Side-chain changes in a nanobody against a FabA-like domain protein from Prevotellaceae

Target, the FabA-like domain protein: MKLESNFYSIMAYDERPEGAVVRLKLNGEHEIYRAHFPGQPVTPGVCMVQMLTELVEKRLERKLLLRGAKNIKFLSLLTPENEPMFSFGYKTNLGENGVRQYTVKADISDENQTYAKLSLIYE

Starting nanobody, numbered sequentially along its chain: QWQLVESGGGLVQAGGSLRLSCTASGFTLDGSPMGWYRQTAGNEREWVAFIGYSDNTKYADSVKGRFTISRDNAKNTVYLQMNSLKPEDTAVYYCAAESFNSTKMSWGQGTPVTVSS

In silico complex, binder last:
Amino acid sequence: MKLESNFYSIMAYDERPEGAVVRLKLNGEHEIYRAHFPGQPVTPGVCMVQMLTELVEKRLERKLLLRGAKNIKFLSLLTPENEPMFSFGYKTNLGENGVRQYTVKADISDENQTYAKLSLIYE
Amino acid sequence: QWQLVESGGGLVQAGGSLRLSCTASGFTLDGSPMGWYRQTAGNEREWVAFIGYSDNTKYADSVKGRFTISRDNAKNTVYLQMNSLKPEDTAVYYCAAESFNSTKMSWGQGTPVTVSS
Repeated sequence: MKLESNFYSIMAYDERPEGAVVRLKLNGEHEIYRAHFPGQPVTPGVCMVQMLTELVEKRLERKLLLRGAKNIKFLSLLTPENEPMFSFGYKTNLGENGVRQYTVKADISDENQTYAKLSLIYE
Repeated sequence: QWQLVESGGGLVQAGGSLRLSCTASGFTLDGSPMGWYRQTAGNEREWVAFIGYSDNTKYADSVKGRFTISRDNAKNTVYLQMNSLKPEDTAVYYCAAESFNSTKMSWGQGTPVTVSS
């Protein structure tokens, strides 16, 4: 599933050491918003995870496989009229068998509220 | 199987109250977004109330101040307290939840509410 340019657009992508701060615009006309709580569109939790994954893949310039989550907290509803900022950092480890593993911590927020906090493990 | 089961509907006089319940089985609600909808014959389902993460609530203008959505995570149940009922509130009431690991919604079978004059 790919959401970039369909479900959301990147408004600003500020690279940081081992991370990034990215501001997004959501597509309120997307069919997901019509189906997910019709009449009161909110962003599905699975879509927030997928958006983060795509932003991390862009920063690392490689495809990632989600292996697990240390923690996922959804704190506030993210609507298509909100303009969220994804702030993430990663740490690189060598896992078993020498496979590169990334631990990613992210906040999804704006000036007024935090929508989610995520701690995910990729390969 | 994931199921949502509504209960608490019935016949009530205008000005009266009912409390609807929506219990999930096969999955844990655990603070996930939940909503109540209603439908009259010949019309599309109408959003009524919503409870989100951290129990933030929203209501349709037509029910604001009269209806209260709440949840009990220990009972895996969401409630709709309907006070000061009007004949216009007559409908089949459905609860809806975010589907686990998908963008699809889960819906209950509905519970009918009739408000007589």

All structures, gains, losses and neutral effects described here were computed rather than measured.

1. Changing glycine 35 to isoleucine in the binder's CDR1 was computed to be strongly unfavorable. Gly35 had only grazed target Phe37, and with isoleucine the complex could no longer be modelled reliably. Glycine has no side chain, so a branched residue probably demanded room that was not available. The starting design remained the baseline.

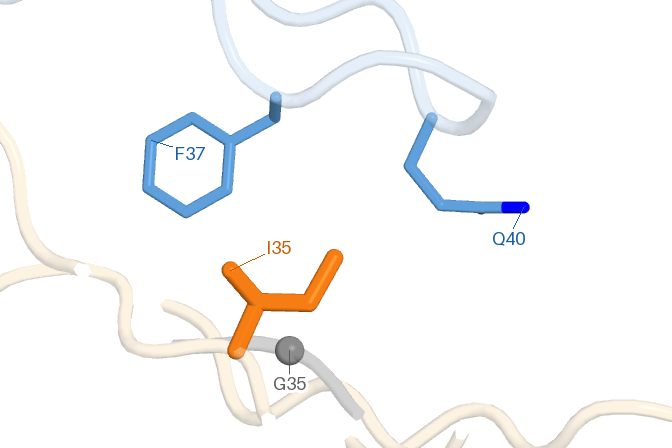
Glycine 35 to isoleucine, with the old residue in gray, the new side chain in orange, and target Phe37 and Gln40 in blue. Dashes in these pictures mark polar contacts in a single prediction; the text counts only contacts that most of the models share.

2. The calculation strongly disfavored alanine 96 to aspartate in CDR3. The methyl group of Ala96 had lain in light contact with target Phe37, whereas the aspartate design had no dependable placement on the target. A carboxylate is costly to remove from water, and a nearby phenyl ring would probably have offered little compensation.

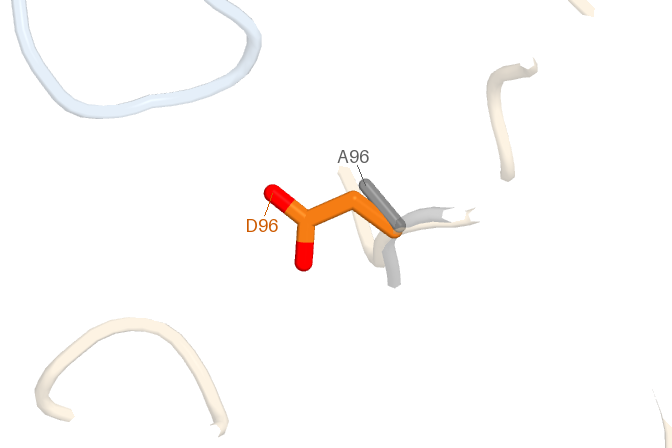
Alanine 96 to aspartate, laid onto the earlier design's pose, with no target residue close enough to be drawn.

3. Glycine 35 to lysine was expected to reduce affinity greatly. In place of the baseline's glancing contact with target Phe37, there was no trustworthy model of the bound state. Flexible, charged lysine and branched, nonpolar isoleucine had thus both fared very poorly, which suggested that the difficulty at this position was size.

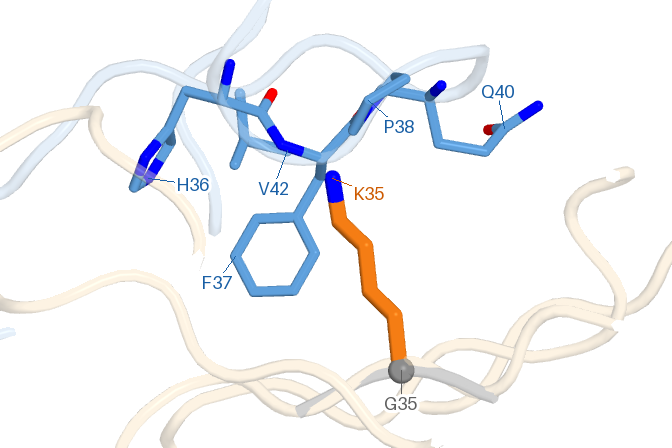
Glycine 35 to lysine, laid onto the earlier design's pose, among target His36, Phe37, Pro38, Gln40 and Val42.

4. With serine 102 changed to tyrosine in CDR3, the modelled interaction got weaker. Ser102 had just reached Val46 in a helix of the target, and the tyrosine design could not be positioned with confidence. The ring may have been too bulky for this spot, although the uncertain structure left that unconfirmed.

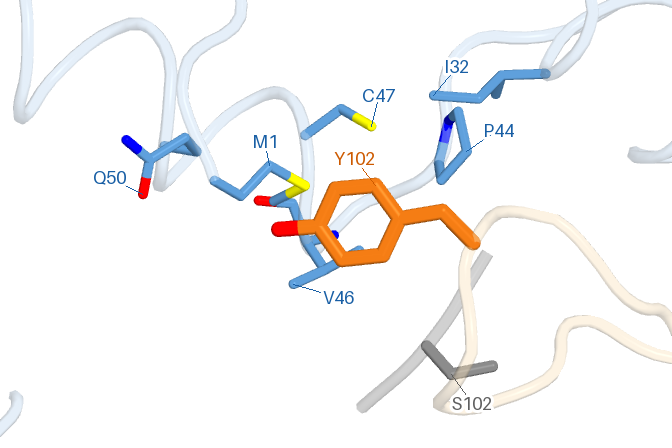
Serine 102 to tyrosine, laid onto the earlier design's pose, near target residues including Ile32, Pro44, Val46 and Cys47.

5. Asparagine 56 to phenylalanine in CDR2 was computed to be about neutral. Asn56 had made no consistent contact with the target, while the new ring rested against target Leu77. The two nonpolar side chains were chemically compatible, but the added contact brought no predicted benefit, and the change was not kept.

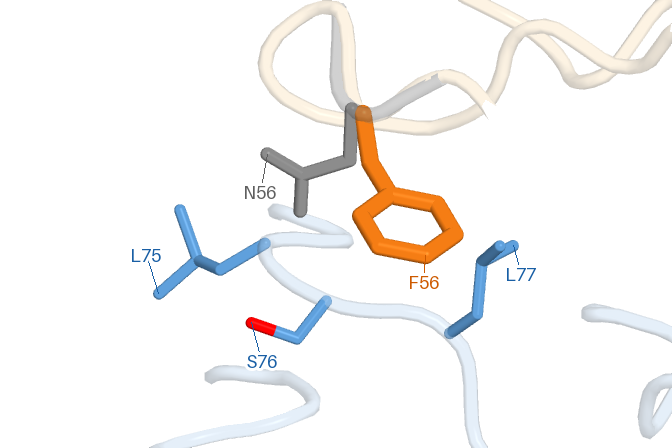
Asparagine 56 to phenylalanine beside target Leu75, Ser76 and Leu77.

6. Tyrosine 53 to phenylalanine, also in CDR2, was disfavored by the calculation. Tyr53 had lain along target Phe74, Leu75, Ser76 and Leu77, where a strand runs into a loop. Without its hydroxyl group, the binding arrangement became uncertain. The hydroxyl therefore seemed to matter, but it had no identified hydrogen bond to the target, so the contacts did not explain why.

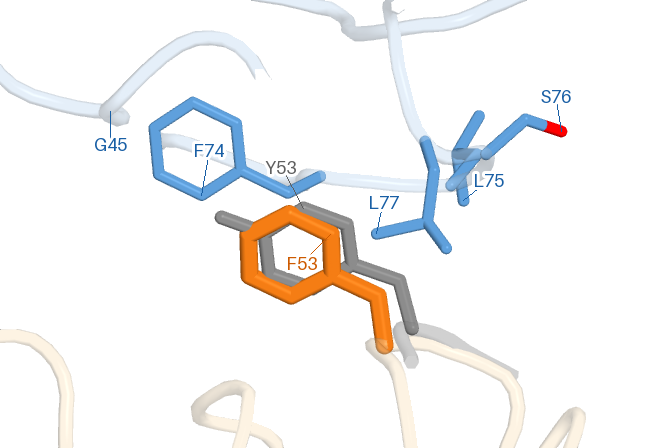
Tyrosine 53 to phenylalanine with target Gly45 and the stretch from Phe74 to Leu77.

7. Methionine 105 to alanine in CDR3 was expected to enhance affinity. Met105 had leaned on target His36 and Phe37, and alanine retained only the contact with Phe37. Elsewhere, binder Ala96 now sat firmly against Phe37, and binder Thr103 exchanged target Pro44 for Cys47. Removing the long side chain may have let the loop settle more closely around the target's ring. This design became the baseline.

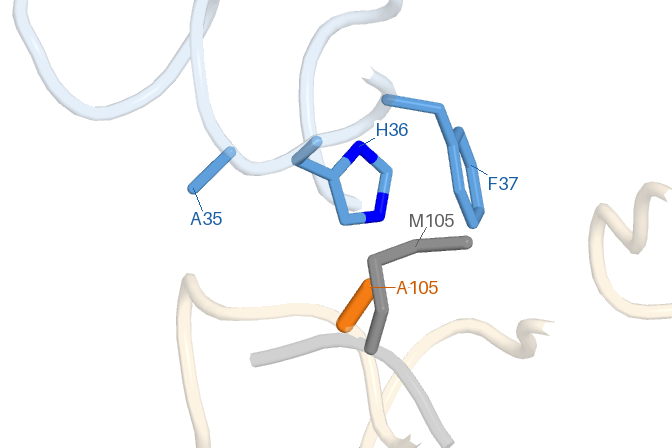
Methionine 105 to alanine beside target Ala35, His36 and Phe37.

8. Changing tyrosine 53 to asparagine weakened the modelled interaction. Of the target stretch from Phe74 to Leu77, asparagine kept contact only with Phe74, and binder Thr103 also lost target Cys47. A short polar amide was apparently a poor substitute for a broad ring on this largely nonpolar surface.

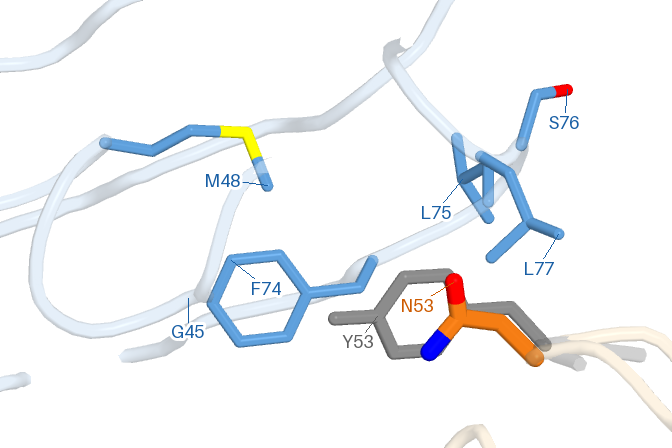
Tyrosine 53 to asparagine with target Gly45, Met48 and Phe74 through Leu77.

9. Lysine 104 to arginine in CDR3 left the predicted affinity essentially unchanged. Lysine had no lasting contact with the target, and arginine merely brushed target His36. Both carry a positive charge, and neither appeared to contribute much to the interface. The baseline kept lysine.

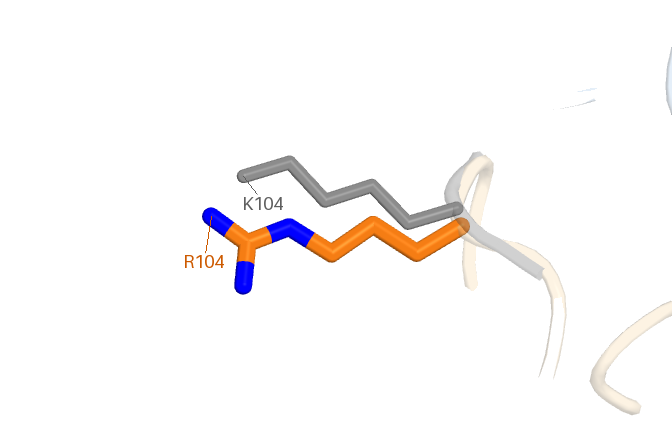
Lysine 104 to arginine, with no target residue near enough to be drawn.

10. The calculation favored phenylalanine 50 to leucine in CDR2. Phe50 had touched target Phe37, Val42 and Leu77, whereas leucine engaged Phe37 alone. The contacts themselves did not account for the gain. One possibility was that a smaller, still hydrophobic side chain fitted more comfortably beside the target's ring. Leu50 joined Ala105 in the baseline.

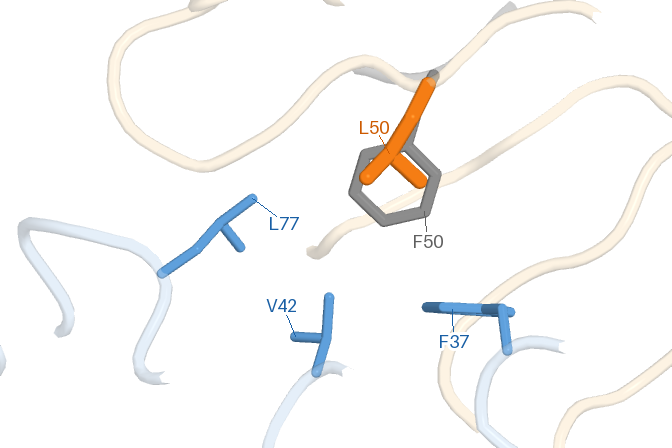
Phenylalanine 50 to leucine with target Phe37, Val42 and Leu77.

11. When serine 99 was changed to arginine in CDR3, the modelled interaction got stronger. Neither residue made persistent contact with the target. However, a hydrogen bond appeared between the backbones of binder Ala105 and target Ala35, while binder Thr103 lost its contact with target Cys47. The benefit was therefore probably indirect, perhaps arising from a shift in the shape of the loop. Arg99 was carried forward with Leu50 and Ala105.

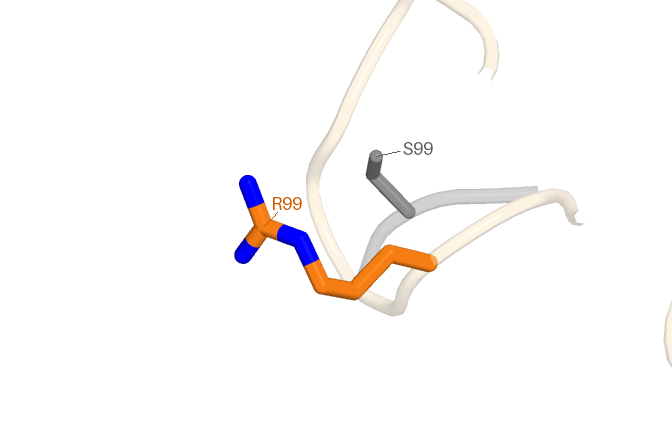
Serine 99 to arginine, with no target residue close enough to appear.

12. Serine 54 to threonine in CDR2 was neither favored nor disfavored. Serine had only skimmed target Leu75 in the baseline, and threonine, with its extra methyl group, made fuller contact. Binder Lys104 also came to rest against target Ala35. As at position 56, added contact near this target loop brought no computed advantage, and serine was retained.

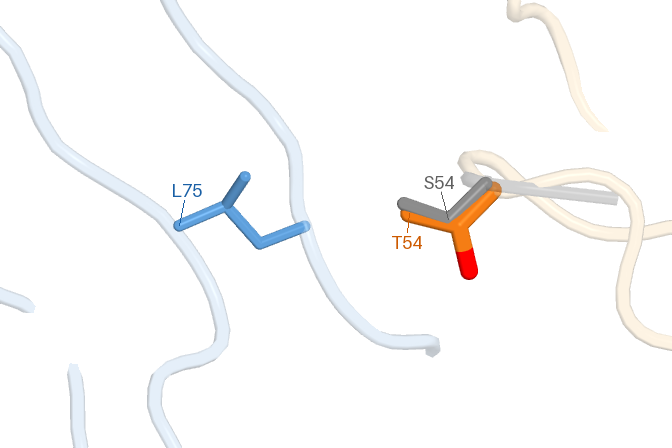
Serine 54 to threonine next to target Leu75.

13. Alanine 97 to glycine in CDR3 was expected to have little effect on affinity. Each residue made only marginal contact with target Phe37, which suggested that the methyl group did little for recognition. Alanine stayed in the baseline.

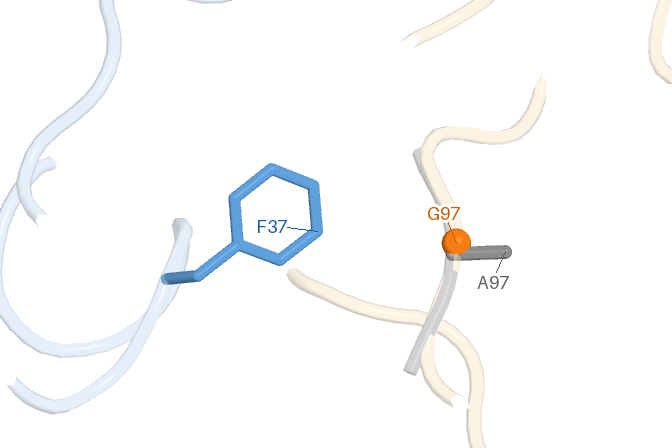
Alanine 97 to glycine near target Phe37.

14. The change of glutamate 98 to glutamine in CDR3 was computed to be roughly neutral. Both side chains formed hydrogen bonds to target His36 and the backbone of target Gly45, and both lay against His36 and Pro44. Since the amide reproduced the contacts of the carboxylate, reach and hydrogen bonding seemed more important here than negative charge. Glu98 was kept.

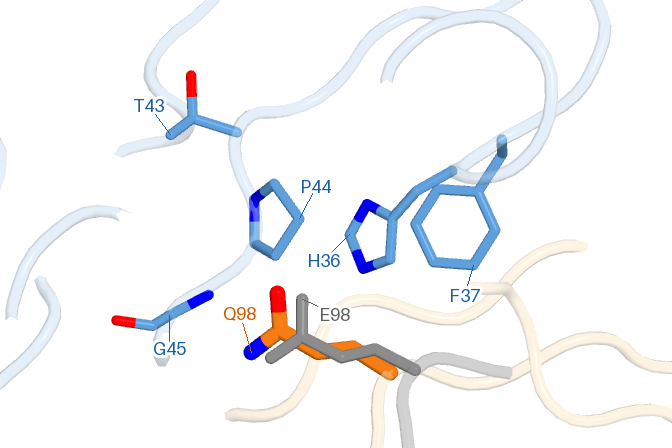
Glutamate 98 to glutamine among target His36, Phe37, Thr43, Pro44 and Gly45.

15. Tyrosine 53 to aspartate was expected to reduce affinity. The broad contact with target Phe74 through Leu77 shrank to a slight touch on Leu75, and a new contact between binder Lys104 and target Ala35 did not make up the loss. Aspartate was probably both too short and too polar to cover this patch.

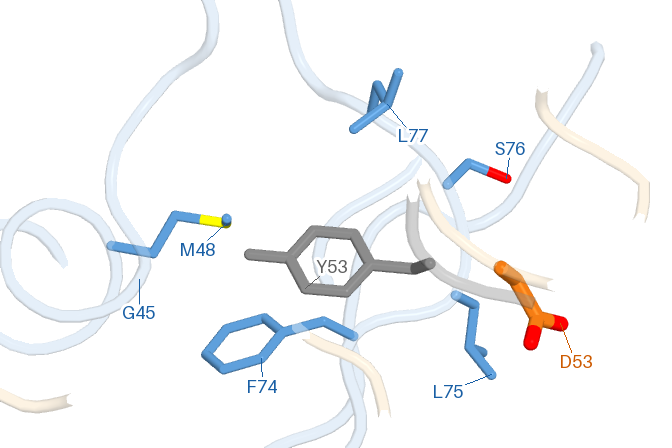
Tyrosine 53 to aspartate with target Gly45, Met48 and Phe74 through Leu77.

16. Tyrosine 53 to lysine was computed to be unfavorable. Lysine still lay against target Phe74 but gave up Leu75, Ser76 and Leu77. Its flexible chain offered length without a flat face. Taken with the phenylalanine, asparagine and aspartate designs, this suggested that the position called for the whole tyrosine side chain, ring and hydroxyl together.

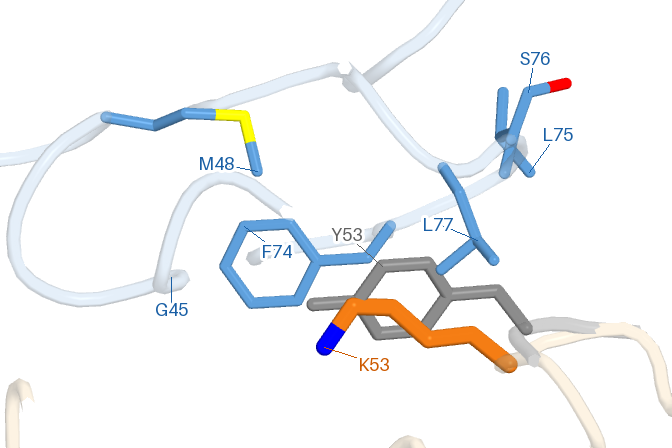
Tyrosine 53 to lysine beside target Gly45, Met48 and the segment from Phe74 to Leu77.

The best design overall was design 11, which combined methionine 105 to alanine, phenylalanine 50 to leucine and serine 99 to arginine. It was computed to be far more favorable than the starting nanobody, and its interface was predicted with confidence.

Final nanobody: QWQLVESGGGLVQAGGSLRLSCTASGFTLDGSPMGWYRQTAGNEREWVALIGYSDNTKYADSVKGRFTISRDNAKNTVYLQMNSLKPEDTAVYYCAAERFNSTKASWGQGTPVTVSS

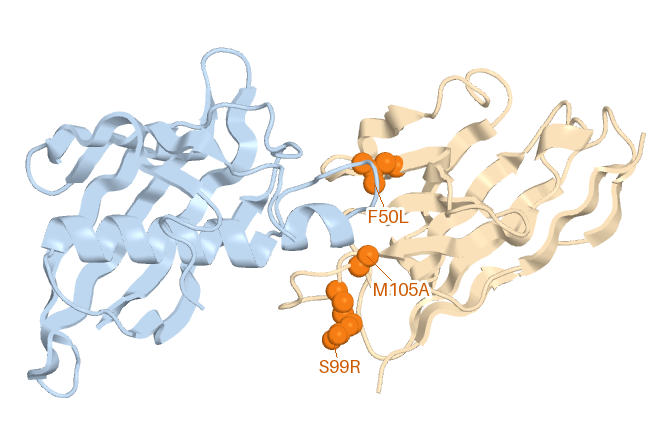
The whole final complex, with the target in pale blue, the binder in pale orange, and the side chains that differ from the start as orange spheres.

The predictions favored a binder that surrounded target Phe37 with nonpolar side chains of modest size. Binder Pro33, Leu50, Ala96 and Ala105 supplied them, and at positions 50 and 105 the smaller residue was preferred even though it touched less of the target. Bulk at binder position 35 and a carboxylate at position 96, both near that same ring, were the changes most clearly to be avoided.

Along target Phe74 to Leu77, the calculation preferred tyrosine at binder position 53 to every alternative tried. At target His36 and Gly45 it accepted either glutamate or glutamine as the hydrogen-bonding partner at binder position 98. In the rest of CDR3 it favored serine over tyrosine at position 102, and arginine over serine at position 99, a change accompanied by the backbone hydrogen bond between binder Ala105 and target Ala35.

The remaining modelled contacts came from positions that were never varied, so their preferences were untested. Binder Tyr37 and Trp107 lay against target Pro38, with Tyr37 also hydrogen bonded to its backbone. Binder Trp47 and Lys58 met target Gln40 through packing and a hydrogen bond, respectively, and binder Thr103 rested on target Ile32. Extra contact from binder positions 54, 56 and 104 gave no predicted gain. On the whole, the predictions favored an uncrowded nonpolar fit around target Phe37, supported by an intact binder Tyr53 and a hydrogen-bonding side chain at position 98.